Antibody Fv design against a DUF488 family protein

The target, a DUF488 family protein from a Chloroflexota bacterium: MKLTVSNLLEIPDIASLRVLVARKWPGLRAKEEVDQWDPDLAASAELSHLLTSKRISESKFVEQYRKELESNYSLVPWLAAIANNSGLTLVFDPSDPTTEVCVKILAEQVSVSSS

The starting heavy (HC) and light (LC) chains, each numbered sequentially: VH: DVQLQESGPSLVKPSQTLSLTCSVTGDTIGLPFWSWIRKFPGNRLEYMGFVYNKGFADYNPSLKSRISITRDTSKNQYYLDLNSVTTEDTATYYCANLSKGYWGQGTLVTVSA VL: DIVLTQSPATLSVTPGNSVSLSCRASQSISRKLHWYQQKSHESPRLLIKYASELVSGIPSRFSGSGSGTDFTLSINSVETEDFGMYFCQQVVSANLTFGGGTKLEIK

The predicted pose of the binder on its target:
């Protein structure tokens, strides 16, 4: 399995599919840095807002984000297939700190996906 | 929203390649996984595989040696090619985006001499 | 591969009665099971995600339960529009598999 988590500004030079996990597109410069934008992999706008407005803790955000991933049709096994064959880089947008939390949890779930 | 439509031949001869097109309309942002599923006579469903928007595909192991799923994002289409068909490949073929539950209407393909 | 066994193959019911449909997995799949409905000449429709999550727009008479290897779809007070095929689907592995289906028909 070849799975990497990267900052949008610091994507590694090793070939893999570079997937941006963010609800909002960060601007034209990202076009050259990622292969695919997958906003449905990011936390919902509501959940992200709760964290950035300090209405919930990071641990509560993680708990709710895991539930959102499970309810958003089982994408994790398919991401694991990409990681096992071509390699996968999950990219977060550093201007949105919720995206770094999302890609870390998503990478954890992809890594433990079935053999 | 999103609509899918299968097109292609309804009759294919044994040993030939079955080729189908899925045409997609509507907003596909955030929907990068596109699948083919088929339903045999007797109502058994079989997942065939998916293609990711950037050309990566993964297939049902039972079909791996003779299947290809590809995508043309500029045309909003993706394709199924199934090589070396037999009468056992007679089925209704569906294109689908399973993450959102979008399905085409299905197209019956009969493999017959 | 993960095999899903649905029973019964056919279930006859009078509208207004309640029914339960069974799906058994060949290995534990936790709660990673979906239920679909397919009426004649229609595409499959997702009813239930993750064993028990009712999909938006699906009537509340549908419910799902189970975890591990044994799962149940329940229809409380079956309506005439509910007749058709019902399939379970596992979403544990990238190679998705479906059960053989249960036909729900009018008695």
């Amino acid at each position: 399995m070849k799975l990497t988590v990267s900052n949008l500004l610091e994507i590694p030079d090793i070939a893999s599919l570079r997937v941006l996990v963010a609800r909002k597109w960060p601007g034209l410069r990202a076009k050259e840095e990622v292969d695919q934008w997958d906003p449905d992999l990011a936390a919902s706008a509501e959940l992200s807002h709760l964290l950035t407005s300090k209405r919930i803790s990071e641990s509560k955000f993680v708990e709710q984000y895991r539930k959102e991933l499970e309810s958003n049709y089982s994408l994790v096994p398919w991401l694991a297939a990409i990681a096992n064959n071509s390699g996968l880089t999950l990219v977060f947008d550093p201007s949105d700190p919720t995206t770094e939390v999302c890609v870390k949890i998503l990478a954890e779930q992809v890594s433990v996906s079935s053999s | 929203d999103v609509q899918l439509q299968e097109s292609g031949p309804s009759l294919v001869k044994p040993s030939q390649t079955l080729s189908l097109t899925c045409s997609v309309t509507g907003d596909t942002i955030g929907l990068p996984f596109w699948s083919w599923i088929r339903k045999f006579p007797g109502n058994r469903l079989e997942y065939m595989g998916f293609v990711y928007n950037k050309g990566f595909a993964d297939y049902n192991p039972s079909l791996k040696s003779r299947i290809s799923i590809t995508r043309d994002t500029s045309k909003n289409q993706y394709y199924l090619d199934l090589n070396s068909v037999t009468t056992e490949d007679t089925a209704t073929y569906y294109c689908a985006n399973l993450s959102k539950g979008y399905w085409g209407q299905g197209t019956l393909v009969t493999v017959s001499a | 591969d993960i095999v899903l066994t649905q029973s019964p193959a056919t279930l006859s019911v009078t509208p207004g009665n309640s029914v339960s449909l069974s799906c058994r997995a060949s290995q534990s799949i936790s709660r990673k099971l979906h239920w679909y409905q397919q009426k004649s000449h229609e595409s499959p429709r997702l009813l239930i995600k993750y064993a028990s999550e009712l999909v938006s727009g699906i009537p509340s008479r549908f419910s799902g339960s189970g975890s591990g290897t044994d799962f149940t779809l329940s229809i409380n007070s079956v309506e005439t529009e509910d007749f058709g095929m019902y399939f379970c689907q596992q979403v544990v592995s990238a190679n998705l598999t479906f059960g053989g289906g249960t036909k729900l028909e009018i008695k």

All structures and effects here are computed, and none is measured by experiment.

1. Q: What is your verdict on HC Phe50→Ile: a help, a hindrance, or neither for binding? A: A large hindrance, by prediction. In the starting design, this CDR-H2 phenylalanine rests against Trp78 on a target helix. With isoleucine, no reliable complex emerges. Both side chains are hydrophobic, so the broad, flat shape of the ring probably matters too.

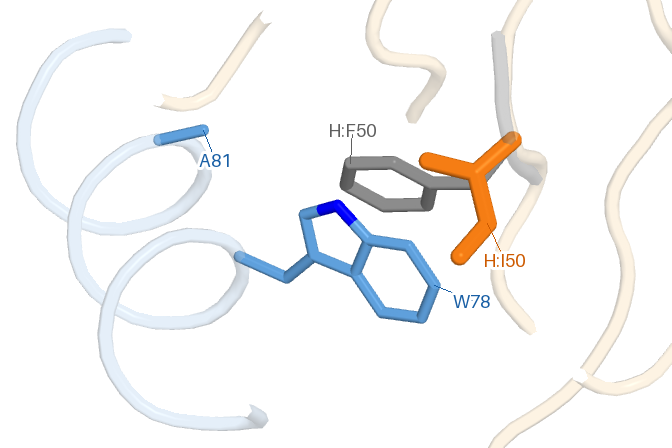
HC Phe50→Ile, overlaid on the earlier pose, with the old side chain gray, the new one orange, and target Trp78 and Ala81 blue. Here and below, any dashes link polar atoms that lie close in one sampled model; some don't hold up in repeat predictions, and the text doesn't count them.

2. Q: Is this binder improved by LC His34→Tyr? A: It appears not; predicted binding worsens sharply. His34, in CDR-L1, lies against Tyr73 in a target loop. The variant cannot be placed with confidence, perhaps because the longer tyrosine crowds the space that this target ring occupies.

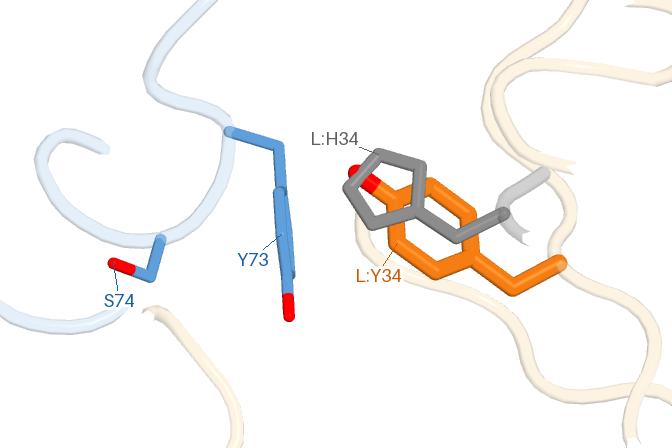
LC His34→Tyr beside target Tyr73 and Ser74.

3. Q: Is the LC Tyr50→Trp variant a stronger binder than the working design? A: No, it is predicted to be about equivalent. Either CDR-L2 ring touches target Glu70 and hydrogen-bonds to its backbone, but tryptophan trades contact with target Ser71 for Tyr73. LC Arg31 gains a salt bridge to target Glu70, while LC Lys49 loses its hydrogen bond to the target's Ser71 backbone. These changes may cancel, and tyrosine stays.

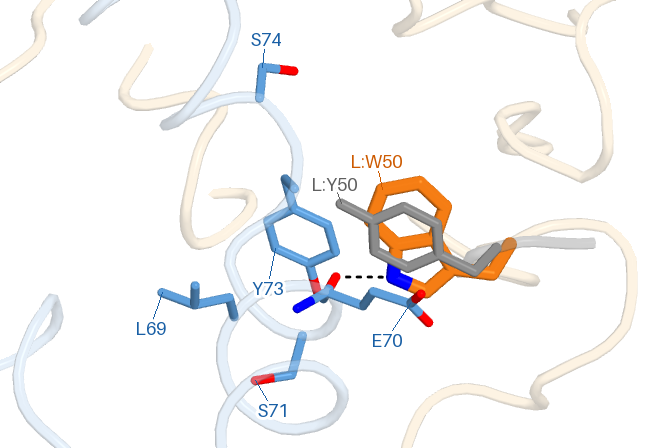
LC Tyr50→Trp with target Leu69, Glu70, Ser71, Tyr73 and Ser74.

4. Q: Does LC Val91→Ser help binding, hinder it, or neither? A: It is a large predicted help. The CDR-L3 valine only grazes target Ser74 and Pro77, whereas serine settles against target Tyr73. LC Tyr50 also shifts its contact from target Ser71 to Tyr73, and HC Asp58 gains a hydrogen bond to target Asn85. HC Pro32 and HC Leu98 lose touch with target Gln36 and Tyr73, respectively. The smaller side chain plausibly lets that tyrosine sit better against the light chain. This becomes the working design.

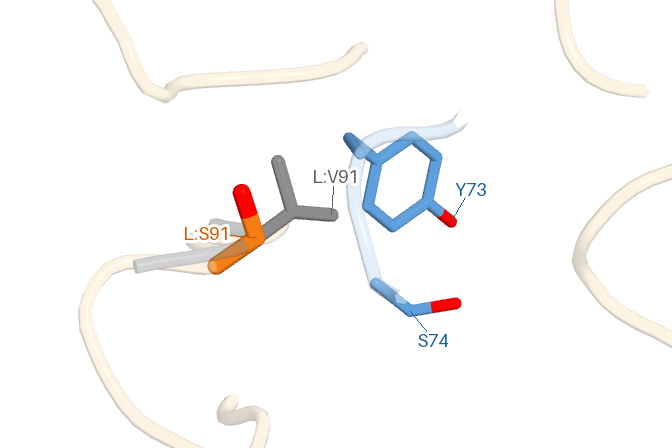
LC Val91→Ser beside target Tyr73 and Ser74.

5. Q: Does HC Gly30→Asn improve the binder? A: It appears not; predicted binding hardly changes. The CDR-H1 glycine brushes target Asp38, Pro39 and Asp40. Asparagine hydrogen-bonds to target Gln36, but through its backbone, so the added side chain seems to offer little. Glycine stays.

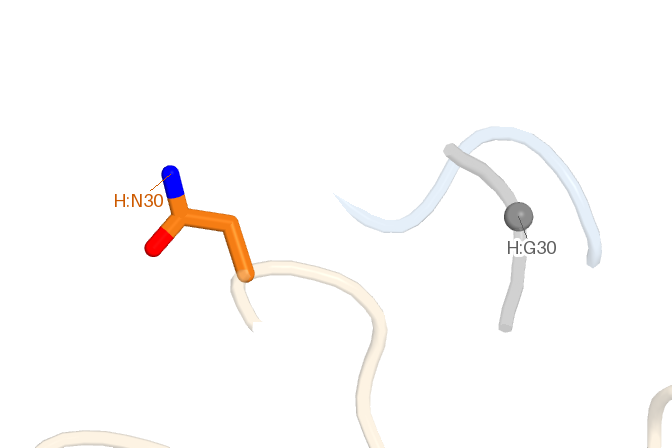
HC Gly30→Asn, with the old binder overlaid on the new pose and no target residue near enough to draw.

6. Q: Does the HC Phe50→His variant bind more strongly than the working design? A: No, it is predicted to be far weaker. Phe50 now touches target Trp78, Ala81 and Ile82, a largely nonpolar patch. Histidine keeps a flat ring but is smaller and more polar, and it yields no dependable pose. Together with round 1, this suggests a need for both ring shape and hydrophobicity.

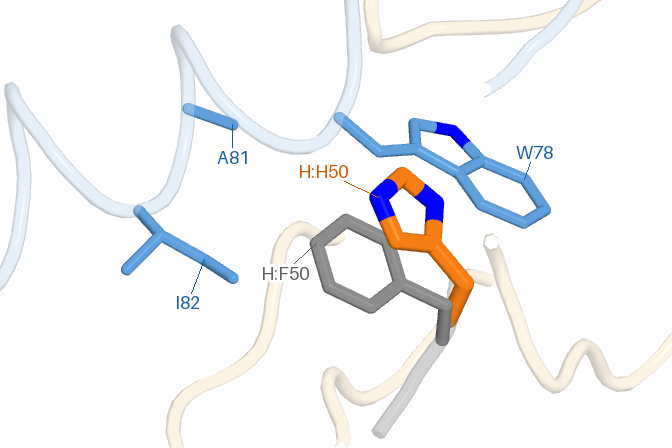
HC Phe50→His, overlaid on the earlier pose, with target Trp78, Ala81 and Ile82.

7. Q: How would you judge HC Lys54→Ser: help, hindrance, or neither? A: A help, according to the prediction. The CDR-H2 lysine lies against target Asp35 without forming a salt bridge, while serine meets Leu17 on a target strand. HC Phe56 gains contact with target Ala81, and HC Asp58 loses its hydrogen bond to target Asn85. A short, uncharged side chain may fit this edge more easily than a long, flexible one. Serine joins the working design.

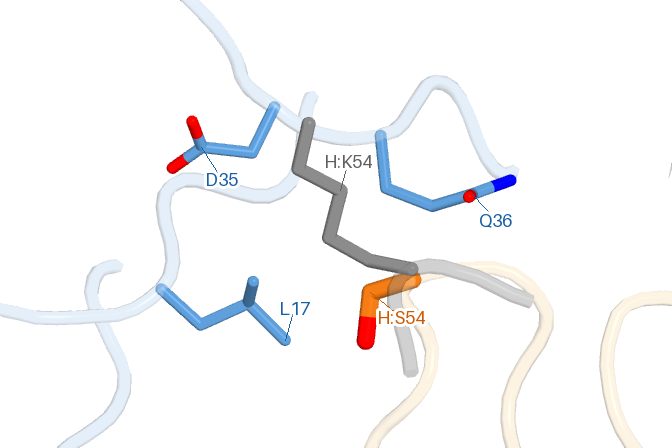
HC Lys54→Ser with target Leu17, Asp35 and Gln36.

8. Q: Is the binder improved by HC Phe50→Lys, HC Lys100→Arg and LC Ala94→Leu together? A: It appears not; modelled binding is much worse. Beforehand, HC Phe50 touches target Trp78 and Ala81, HC Lys100 in CDR-H3 just reaches target Asp40, and the backbone of LC Ala94 in CDR-L3 hydrogen-bonds to target Trp78. Afterwards, no pose is trustworthy. Putting a charge in place of the phenylalanine is a likely culprit, given rounds 1 and 6, but the three effects cannot be separated.

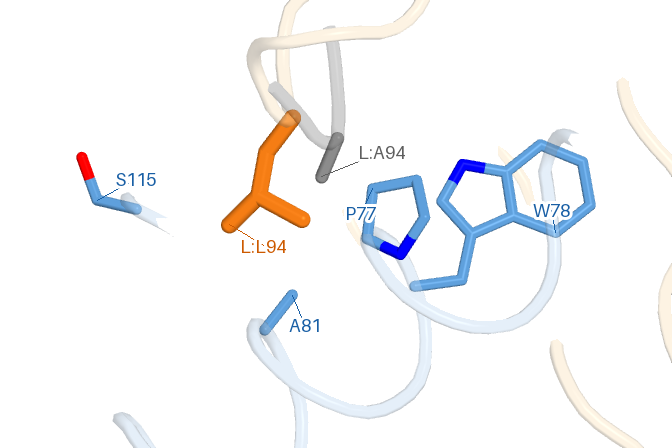
LC Ala94→Leu, overlaid on the earlier pose, with target Pro77, Trp78, Ala81 and Ser115.

9. Q: Is the variant with HC Pro32→Ser, HC Trp34→Phe and LC Val55→Leu stronger than the working design? A: Yes, it is predicted to be stronger. In CDR-H1, proline merely touches target Asp38, whereas serine, which can donate a hydrogen bond, forms one with it. HC position 34 and LC position 55, in CDR-L2, have no consistent target contact before or after. LC Ala94 gains packing against target Trp78, and HC Tyr52 loses contact with target Val19. The new bond is a tempting explanation, but no replacement is tested alone. All three are carried forward.

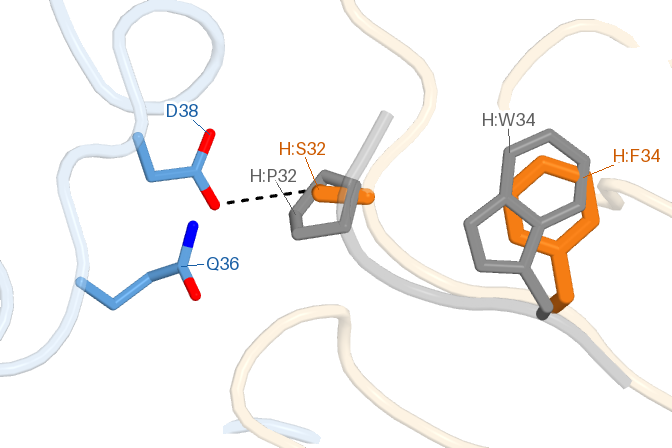
HC Pro32→Ser and HC Trp34→Phe with target Gln36 and Asp38.

10. Q: Is HC Ser32→Asn a help, a hindrance, or neither? A: Neither, really, in the prediction. Asparagine keeps the hydrogen bond to target Asp38, packs against that residue and adds a bond to target Gln36. Meanwhile, HC Phe50 and HC Asp58 lose touch with target Ala81, which may offset the gain. Either small polar residue seems to serve, and serine stays.

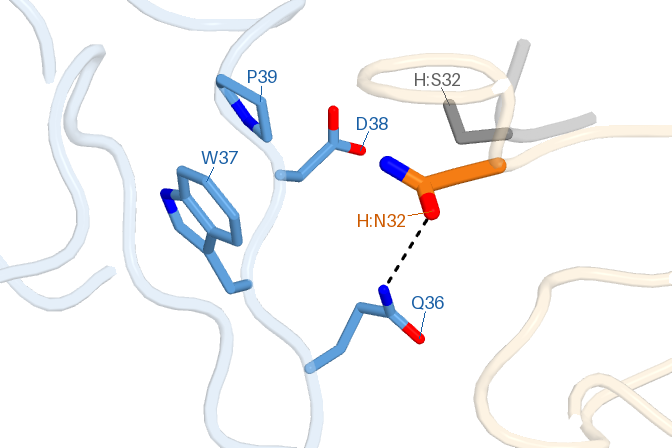
HC Ser32→Asn with target Gln36, Trp37, Asp38 and Pro39.

11. Q: Is the binder any better with HC Asn53→Asp? A: It appears not; expected binding is about the same. Both residues only skim target Gln36 from CDR-H2, so the new negative charge probably has little to act on. HC Phe50 and HC Asp58 again lose contact with target Ala81, at no evident cost. Asparagine stays.

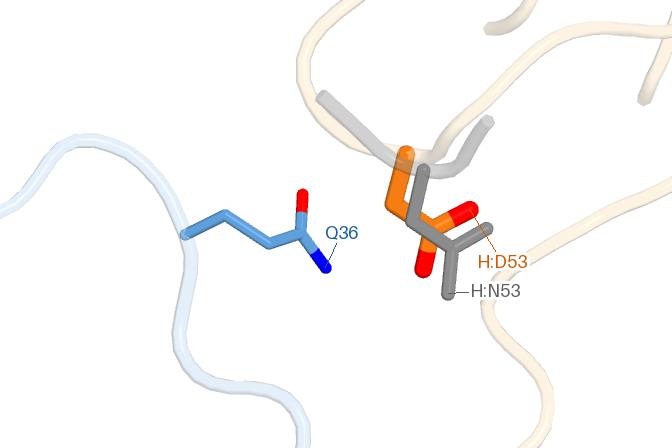
HC Asn53→Asp beside target Gln36.

12. Q: Is the LC Ser91→Val variant a stronger binder than the working design? A: No, much weaker by prediction. Valine gives up serine's contact with target Tyr73 and only brushes target Pro77. Across the interface, HC Tyr52 stops packing against target Asp38, and HC Phe50 and HC Asp58 leave target Ala81. This reversal of round 4 supports the idea that a branched side chain here disturbs the fit. Serine is kept.

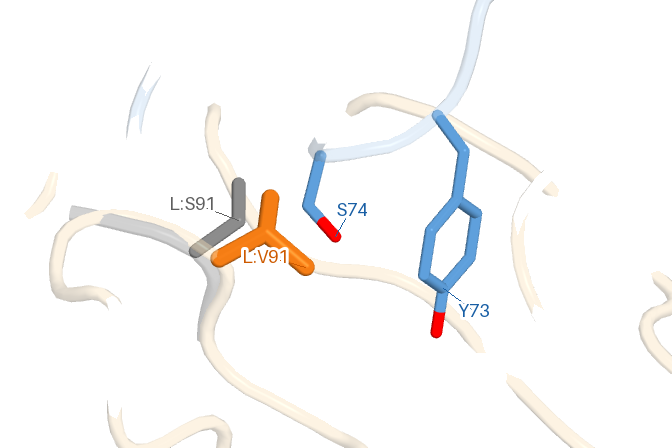
LC Ser91→Val beside target Tyr73 and Ser74.

13. Q: What is your verdict on LC Ser93→Gly: help, hindrance, or neither? A: Neither, as modelled. Serine and glycine alike make only glancing contact with target Pro77, so this CDR-L3 side chain seems dispensable. LC Ala94 loses its packing against target Trp78, and HC Asp58 its contact with target Ala81, with little net effect. The working design is unchanged.

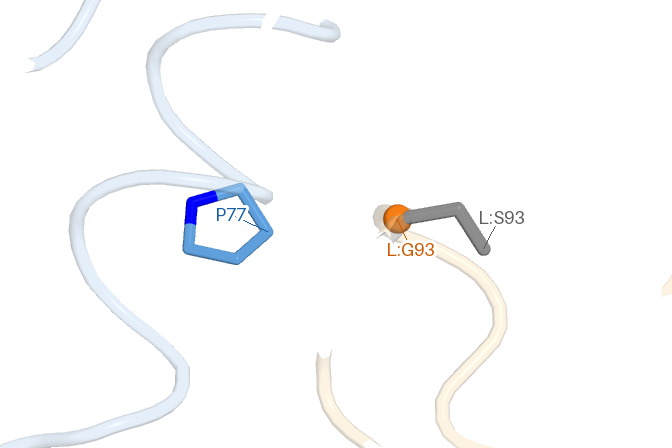
LC Ser93→Gly beside target Pro77.

14. Q: Do HC Tyr52→Val, LC Ser91→Ile and LC Leu96→Phe together improve the binder? A: It appears not; predicted binding falls steeply. HC Tyr52, in CDR-H2, spans target Leu17, Gln36, Asp38 and Ile82 and hydrogen-bonds to Asp38; valine reaches only the first two. LC Ile91, branched like valine, loses target Tyr73 and just grazes Pro77. LC Phe96, in CDR-L3, touches target Trp78 as leucine does. The pose shifts: HC Ser32 loses its bond to target Asp38, HC Phe50 leaves target Ala81, and HC Ser54 moves from target Leu17 to Asp35. The first two replacements are plausible causes, though neither is isolated.

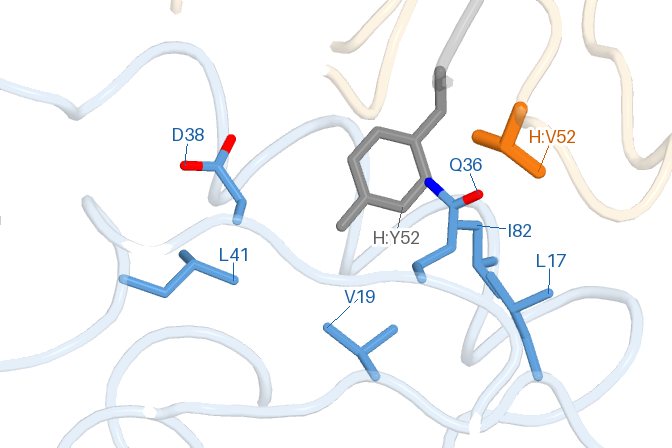
HC Tyr52→Val with target Leu17, Val19, Gln36, Asp38, Leu41 and Ile82.

15. Q: Does the HC Tyr52→Arg variant bind more strongly than the working design? A: No, it is predicted to be far weaker. Arginine could in principle pair with target Asp38, yet no convincing complex is found. Tyrosine bonds to that acid while also covering the target's nonpolar Leu17 and Ile82, a double role that a flexible, charged side chain probably fills poorly.

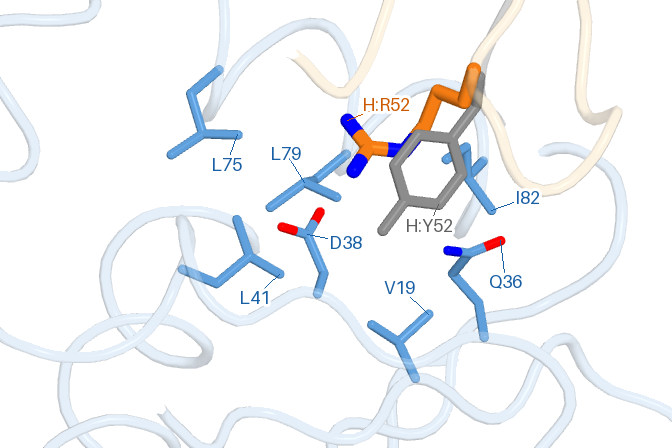
HC Tyr52→Arg, overlaid on the earlier pose, with target Val19, Gln36, Asp38, Leu41, Leu75, Leu79 and Ile82.

The best design overall comes from round 9 and carries HC Pro32→Ser, HC Trp34→Phe, HC Lys54→Ser, LC Val55→Leu and LC Val91→Ser. It is predicted to bind far better than the starting design, with a confidently modelled interface.

Its sequence: VH: DVQLQESGPSLVKPSQTLSLTCSVTGDTIGLSFFSWIRKFPGNRLEYMGFVYNSGFADYNPSLKSRISITRDTSKNQYYLDLNSVTTEDTATYYCANLSKGYWGQGTLVTVSA VL: DIVLTQSPATLSVTPGNSVSLSCRASQSISRKLHWYQQKSHESPRLLIKYASELLSGIPSRFSGSGSGTDFTLSINSVETEDFGMYFCQQSVSANLTFGGGTKLEIK

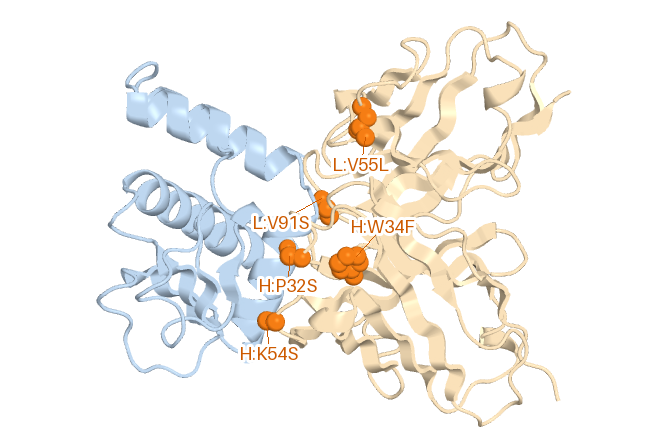
The final complex, with the target pale blue, the binder pale orange and side chains that differ from the start as orange spheres.

What does this target want from a binder? The predictions favor a close fit around two of its aromatic residues. Target Trp78 and its helix are met by the rings of HC Phe33, Tyr47, Phe50 and Phe56, along with HC Leu98, LC Ala94 and LC Leu96. Of the positions varied there, HC 50 is the most clearly demanding, favoring phenylalanine over branched or polar alternatives. Target Tyr73 sits among LC His34, Leu46, Tyr50 and Ser91, with hydrogen bonds from LC Tyr36 and Gln89. It seems to need room, so the predictions favor histidine at LC 34 and a small serine at LC 91, while LC 50 accepts tyrosine or tryptophan.

Along the target's strands, they favor tyrosine at HC 52, a short side chain at HC 54, and serine or asparagine at HC 32 to bond with target Asp38. Nearby, HC Lys100 forms a salt bridge with target Asp40. The replacements tried at HC 30, HC 53 and LC 93 make little difference. The predictions argue against giving up the rings at HC 50 and 52, enlarging LC 34, or placing a branched hydrophobic residue at LC 91.